User: What is the target, and where does the binder sit on it?

Advisor: The target is the CheB-type methylesterase domain of a protein-glutamate methylesterase/protein-glutamine glutaminase from Syntrophotalea carbinolica. The site combines loops with a helical surface bearing both hydrophobic and charged side chains. All structures and outcomes here are computed predictions, untested by experiment.

User: The target sequence is: AESTDKVIAIGASTGGTEAIRKIIAQFPATMPGVVIVQHMPAGFTRLFAERLNQLCAMEVKEAATGDRIMPGRVLIGPGGFHMKVVRSGGFYQVRCEPGPPVKGHCPSVDVMMHSVAKHVGGNAIGVMLTGMGSDGAEGMRAMREAGARNLAQDEASCVVFGMPKVAYEMGGAHSLVSLDSMAPRIVDLLSER

The starting design, a 63-residue minibinder, is: MSKERKDMMAMLKAIKERIAIAKDKKTLKQLKTLRKKAKIGIASEKPEDHYNDVLDIVLFLLY

What happens in the first round, with A10Q and L59A?

Advisor: Binder A10, in helix 1, only grazes target F44. Binder L59, in helix 3, lies against target L47, F48 and R51 and makes a backbone hydrogen bond to T17. The pair ranks far lower than the start, which remains the working design. The variant has no reliable placement. Losing leucine's hydrophobic bulk is a plausible cause, but the two edits are not separated.

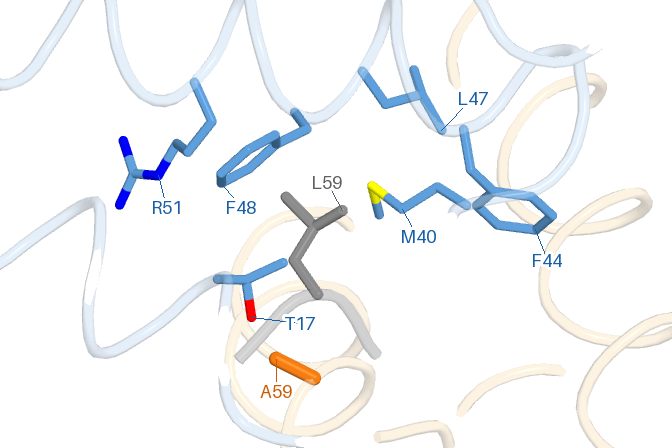
L59A overlaid on the earlier pose near target T17, L47, F48 and R51, with the old side chain gray, the new one orange and target residues blue. These views use one predicted model apiece and draw its polar contacts as dashes; the text goes by what most predictions agree on, which may be fewer bonds.

User: What about D56E?

Advisor: Binder D56, in helix 3, forms a salt bridge with target R51. The edit ranks far lower and is dropped. Glutamate still makes the bridge, so the contacts do not explain the fall. Its extra carbon may suit the spacing poorly.

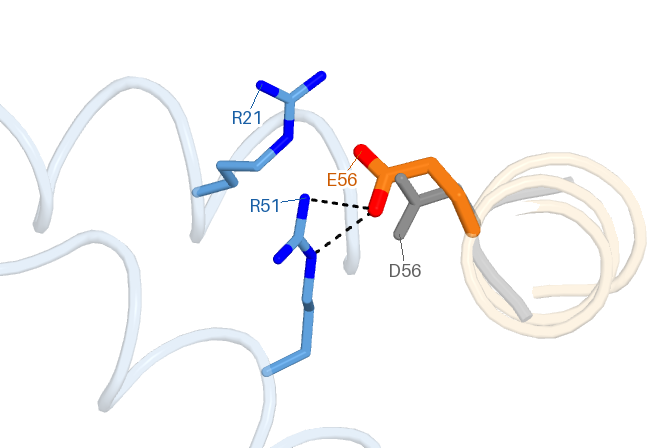
D56E beside target R21 and R51.

User: And A10V with K39E?

Advisor: Binder A10 brushes target F44, while K39, in binder helix 2, has no lasting target contact. This variant ranks higher and becomes the working design. V10 rests against F44, binder N52 gains contact with target R51, and binder D7 comes near the like-charged target E50. E39 stays off the interface. Better cover of the F44 ring may help, though either edit could contribute.

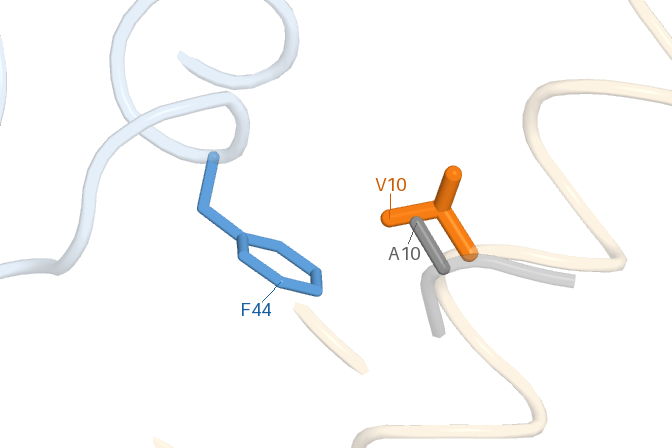
A10V next to target F44.

User: How do F60W and Y63H fare?

Advisor: Binder F60, in helix 3, touches target T17, R21, F48 and R51. Y63, in the binder's terminal loop, lies against target M40 and P41 and bonds backbone to backbone with G15. Together the edits rank lower, so neither stays. W60 adds target L52 to its contacts, H63 keeps the G15 bond but loses P41, and binder M11 leaves target F44. The smaller histidine may cover the target loop less well, or the bulky tryptophan may shift the binder.

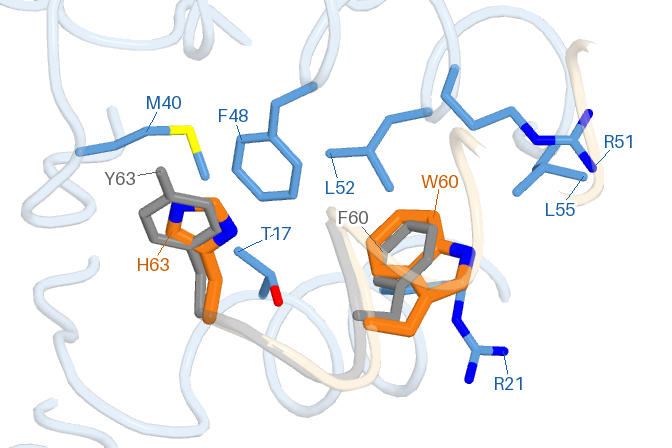
F60W and Y63H among target T17, R21, M40, F48, R51 and L52.

User: What do M11L and Y63L do?

Advisor: Binder M11, in helix 1, leans on target F44, and Y63 meets target G15, M40 and P41. The result ranks far lower and is discarded. L11 reaches both F44 and target L47, but L63 touches only F44, giving up its former partners. That loss looks the likelier cause, although neither edit is tested alone.

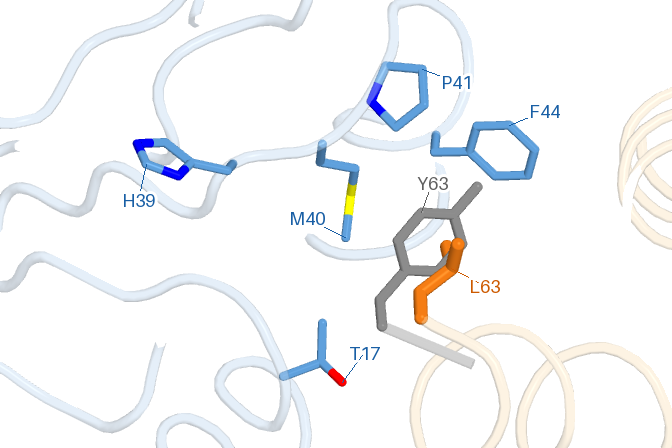
Y63L with target T17, H39, M40, P41 and F44.

User: What about D7R, Y51M and L59F together?

Advisor: Binder D7, in helix 1, bridges to target R46, touches L47 and sits near E50. Binder Y51, in helix 3, skims target L47, and L59 meets target T17, L47, F48 and R51. This combination ranks far lower, leaving the working design unchanged. No dependable pose emerges. Arginine could be repelled by R46 and phenylalanine could crowd the leucine's space, but the blame cannot be assigned.

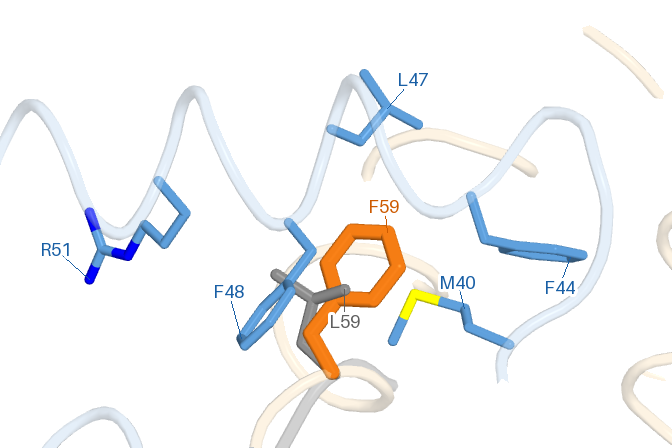
L59F amid target M40, F44, L47, F48 and R51.

User: And F60K alone?

Advisor: Binder F60 spreads across target T17, R21, F48 and R51. With lysine there the design ranks higher, and the edit is carried forward. K60 trades those contacts for one with target E18. A flexible, positive side chain probably suits this charged edge of the site better than an aromatic ring, although the predicted contact is packing rather than a salt bridge.

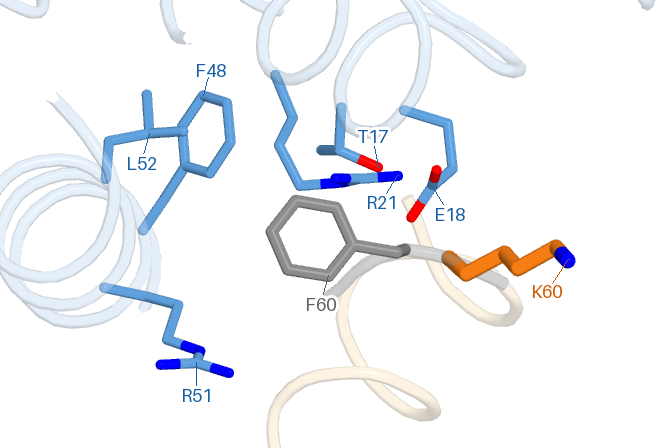
F60K with target T17, E18, R21, F48 and R51.

User: What does L59I do?

Advisor: In the working design, binder L59 nestles against target T17, F48 and R51, with its backbone hydrogen bond to T17. Isoleucine ranks lower and is not kept. The hydrogen bond survives, but only F48 remains as a packing partner. Isoleucine has the same size as leucine and branches closer to the backbone, so shape appears to matter here as well as hydrophobicity.

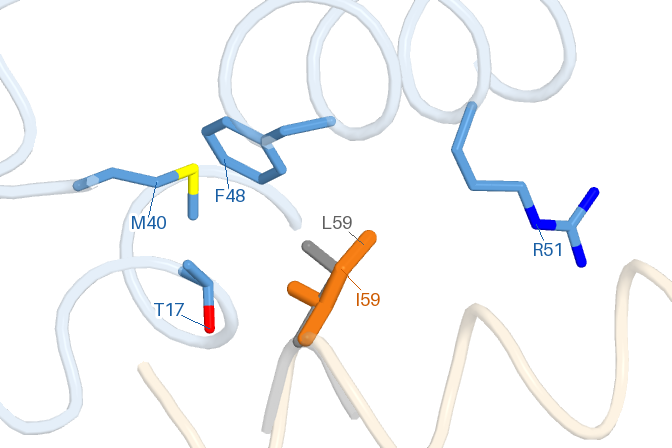
L59I near target T17, M40, F48 and R51.

User: And L59Y?

Advisor: This replaces the same leucine against target T17, F48 and R51. It ranks far lower, so leucine stays. Y59 keeps the T17 bond, touches target T17, M40, L47 and F48, and hydrogen bonds to the backbones of F44 and F48. Meanwhile, binder Y63 loses a backbone hydrogen bond to target Q38. The large ring may gain its contacts by displacing the binder's tail, a reminder that more contacts need not mean a better design.

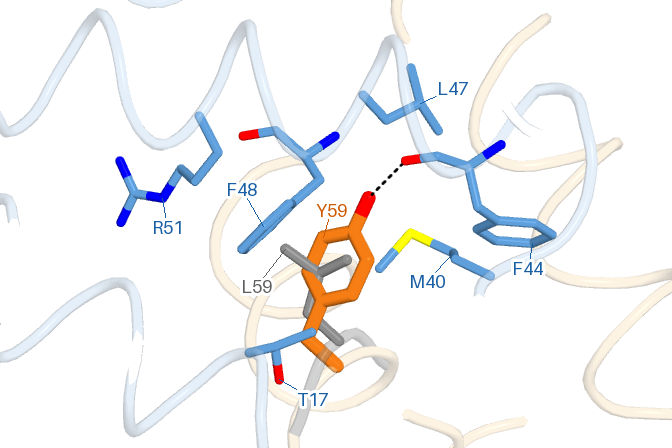
L59Y among target T17, M40, F44, L47, F48 and R51.

User: How about V10S, A22V and V58F?

Advisor: Binder V10 and V58 meet target F44 from helices 1 and 3, while A22 sits in a binder loop with no regular target partner. The trio ranks higher and becomes the working design. F58 lies against F44, S10 hardly reaches it, and V22 stays off the interface. Binder Y63 gains backbone bonds to target G15 and G16, while binder M11 leaves F44 and L59 leaves target R51. Aromatic packing and a better seated tail may explain the gain, but no single edit can take the credit.

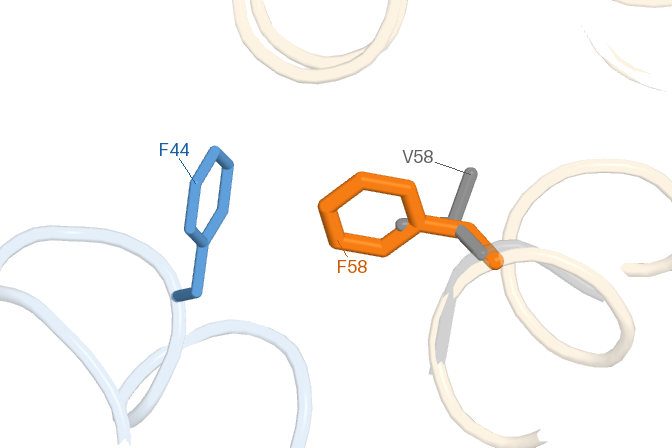
V58F beside target F44.

User: What happens with D7A?

Advisor: Binder D7 pairs with target R46 and touches L47, close to the negative E50. The ranking is about the same, and the working design keeps aspartate. A7 still touches L47, and binder S10 settles against target F44. Binder K3 moves away from R46 and E50, and binder M11 loses its contact with L47. The R46 bridge seems dispensable, perhaps because repulsion from E50 offsets it.

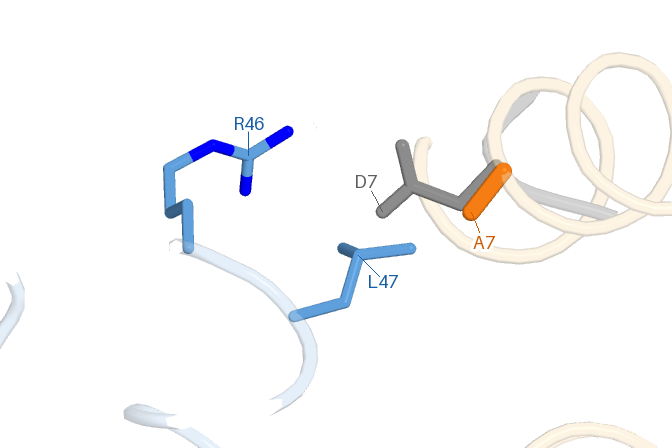
D7A near target R46 and L47.

User: And Y51G, N52S and L55Y?

Advisor: All lie in binder helix 3. Y51 grazes target L47, N52 touches target R51, and L55 rests on both. The variant ranks far lower and is set aside. G51 makes no lasting contact, S52 scarcely reaches R51, and Y55 adds target F44 to the leucine's partners. Binder D7 also loses L47. Tyrosine may crowd the interface and glycine may loosen the helix, but this round cannot distinguish those effects.

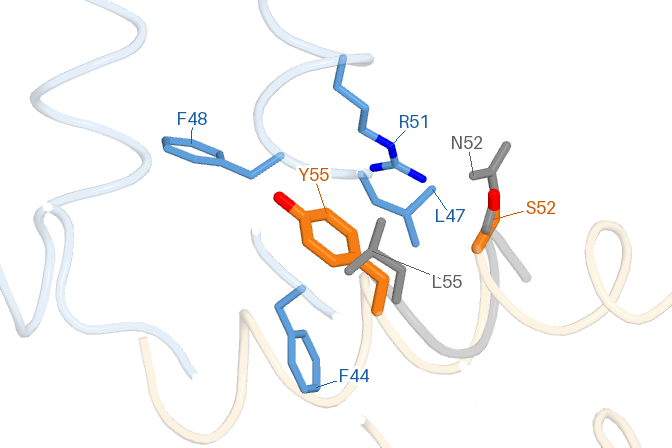
L55Y and N52S with target F44, L47, F48 and R51, the old binder overlaid on the new pose.

User: What about L55R, L59N and Y63F?

Advisor: Binder L55 covers target L47 and R51, and L59 meets target T17 and F48. Binder Y63 has backbone hydrogen bonds with target G15, G16 and Q38 and lies against M40, P41 and F44. These edits rank far lower, and none is retained. The binder's placement becomes uncertain. Putting polar side chains against a hydrophobic patch is a likely cause, while the effect of removing tyrosine's hydroxyl remains unknown.

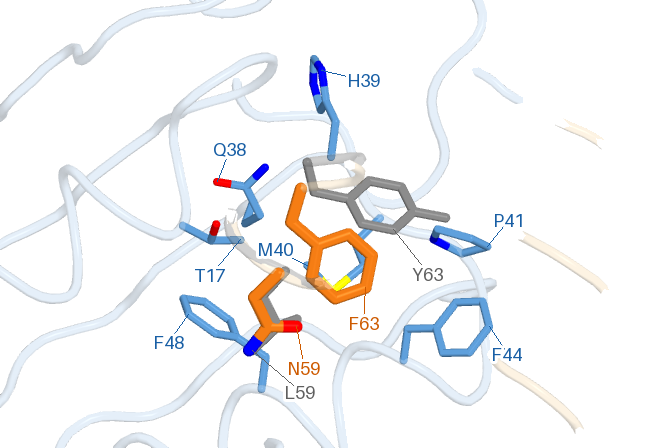
Y63F and L59N overlaid on the earlier pose, with target T17, Q38, M40, P41, F44 and F48.

User: How do L55N and F58Y compare with the working design?

Advisor: Binder L55 sits against target L47 and R51, and F58 against target F44. The pair ranks far lower and is dropped. There is no trustworthy pose from which to read contacts. Both edits add polar groups facing hydrophobic residues, where shedding water without gaining a hydrogen bond would probably be costly.

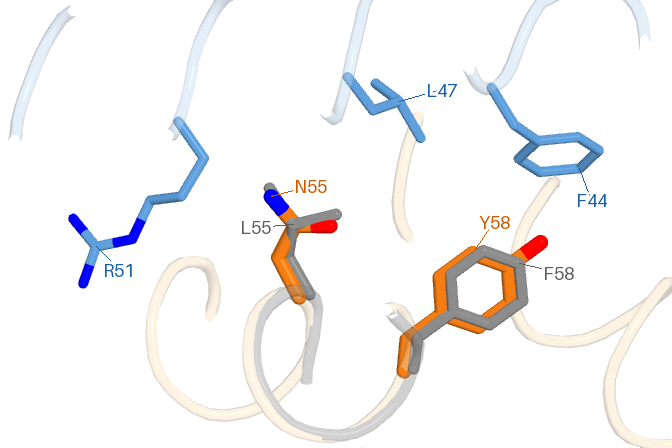
L55N and F58Y near target F44, L47 and R51.

User: What do K3W and D56E give?

Advisor: Binder K3, early in helix 1, bridges to target E50 near the like-charged R46, and D56 bridges to target R51. The design ranks far lower, so both original residues stay. W3 finds no stable target partner, E56 keeps its bridge, and binder N52 loses R51. Since D56E alone ranks far lower in an earlier round, it may be enough to explain this result.

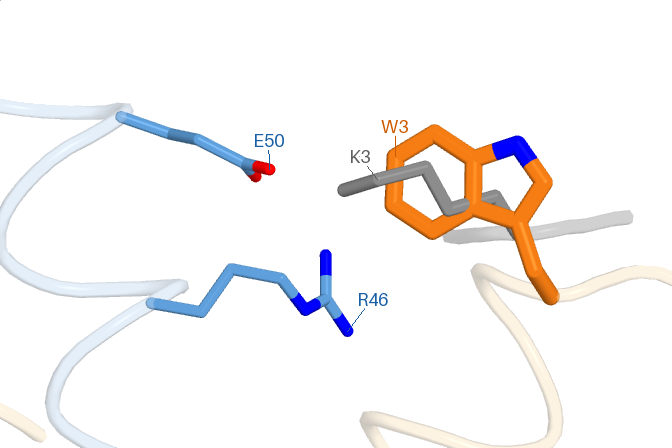
K3W with target R46 and E50.

User: And K3P?

Advisor: This replaces the same lysine, paired with target E50 beside R46. The variant ranks about level, and the working design keeps K3. Proline has no persistent target contact, and binder D7 is no longer close to E50. The lysine's attraction and repulsion may roughly cancel, and proline is often tolerated near the start of a helix.

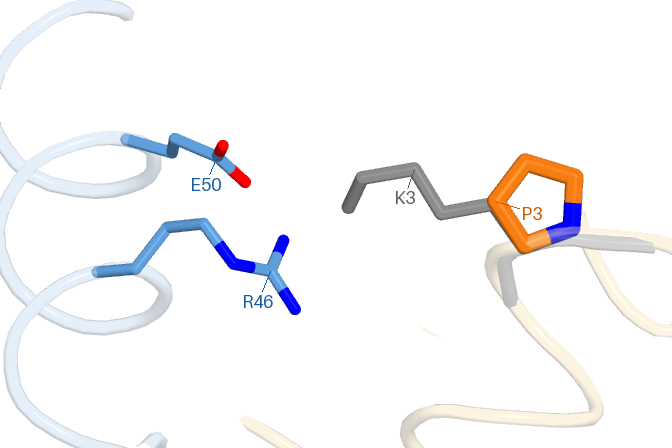
K3P with target R46 and E50.

User: Which design ranks highest overall?

Advisor: The working design carrying A10S, A22V, K39E, V58F and F60K ranks far higher than the start, and its interface is predicted with confidence. Its sequence is: MSKERKDMMSMLKAIKERIAIVKDKKTLKQLKTLRKKAEIGIASEKPEDHYNDVLDIFLKLLY

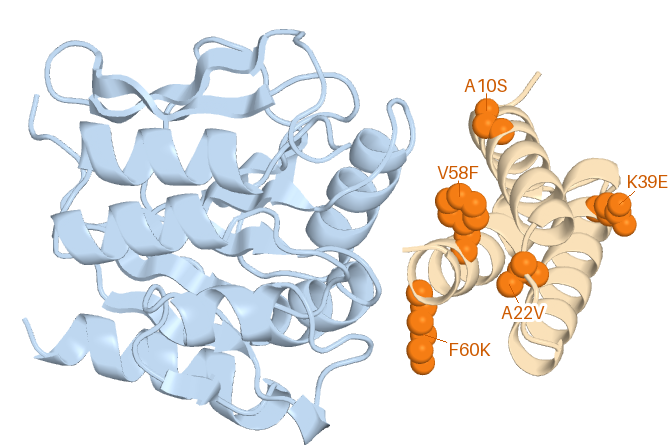
The whole final complex, with the target pale blue, the binder pale orange and side chains that differ from the start as orange spheres.

User: What does this target want from a binder?

Advisor: The predictions favor a closely fitted hydrophobic face on binder helix 3, with L55 against target L47 and R51, F58 against target F44, and L59 against target T17 and F48. The evidence is clearest for leucine at 59, where both isoleucine and tyrosine lose ground. Support for 55 and 58 comes from combined edits.

Around that face, they favor the short aspartate at binder 56 for target R51, and lysine at binder 60 beside target E18. Tyrosine at binder 63 appears worth keeping, with packing against target M40, P41 and F44 and backbone hydrogen bonds to G15, G16 and Q38, although it is never edited alone. The salt bridges from binder K3 and D7 can each be removed with little predicted effect.

The predictions argue against lengthening D56 or reshaping L59 and, less directly, against shrinking Y63 or placing polar side chains on the hydrophobic face.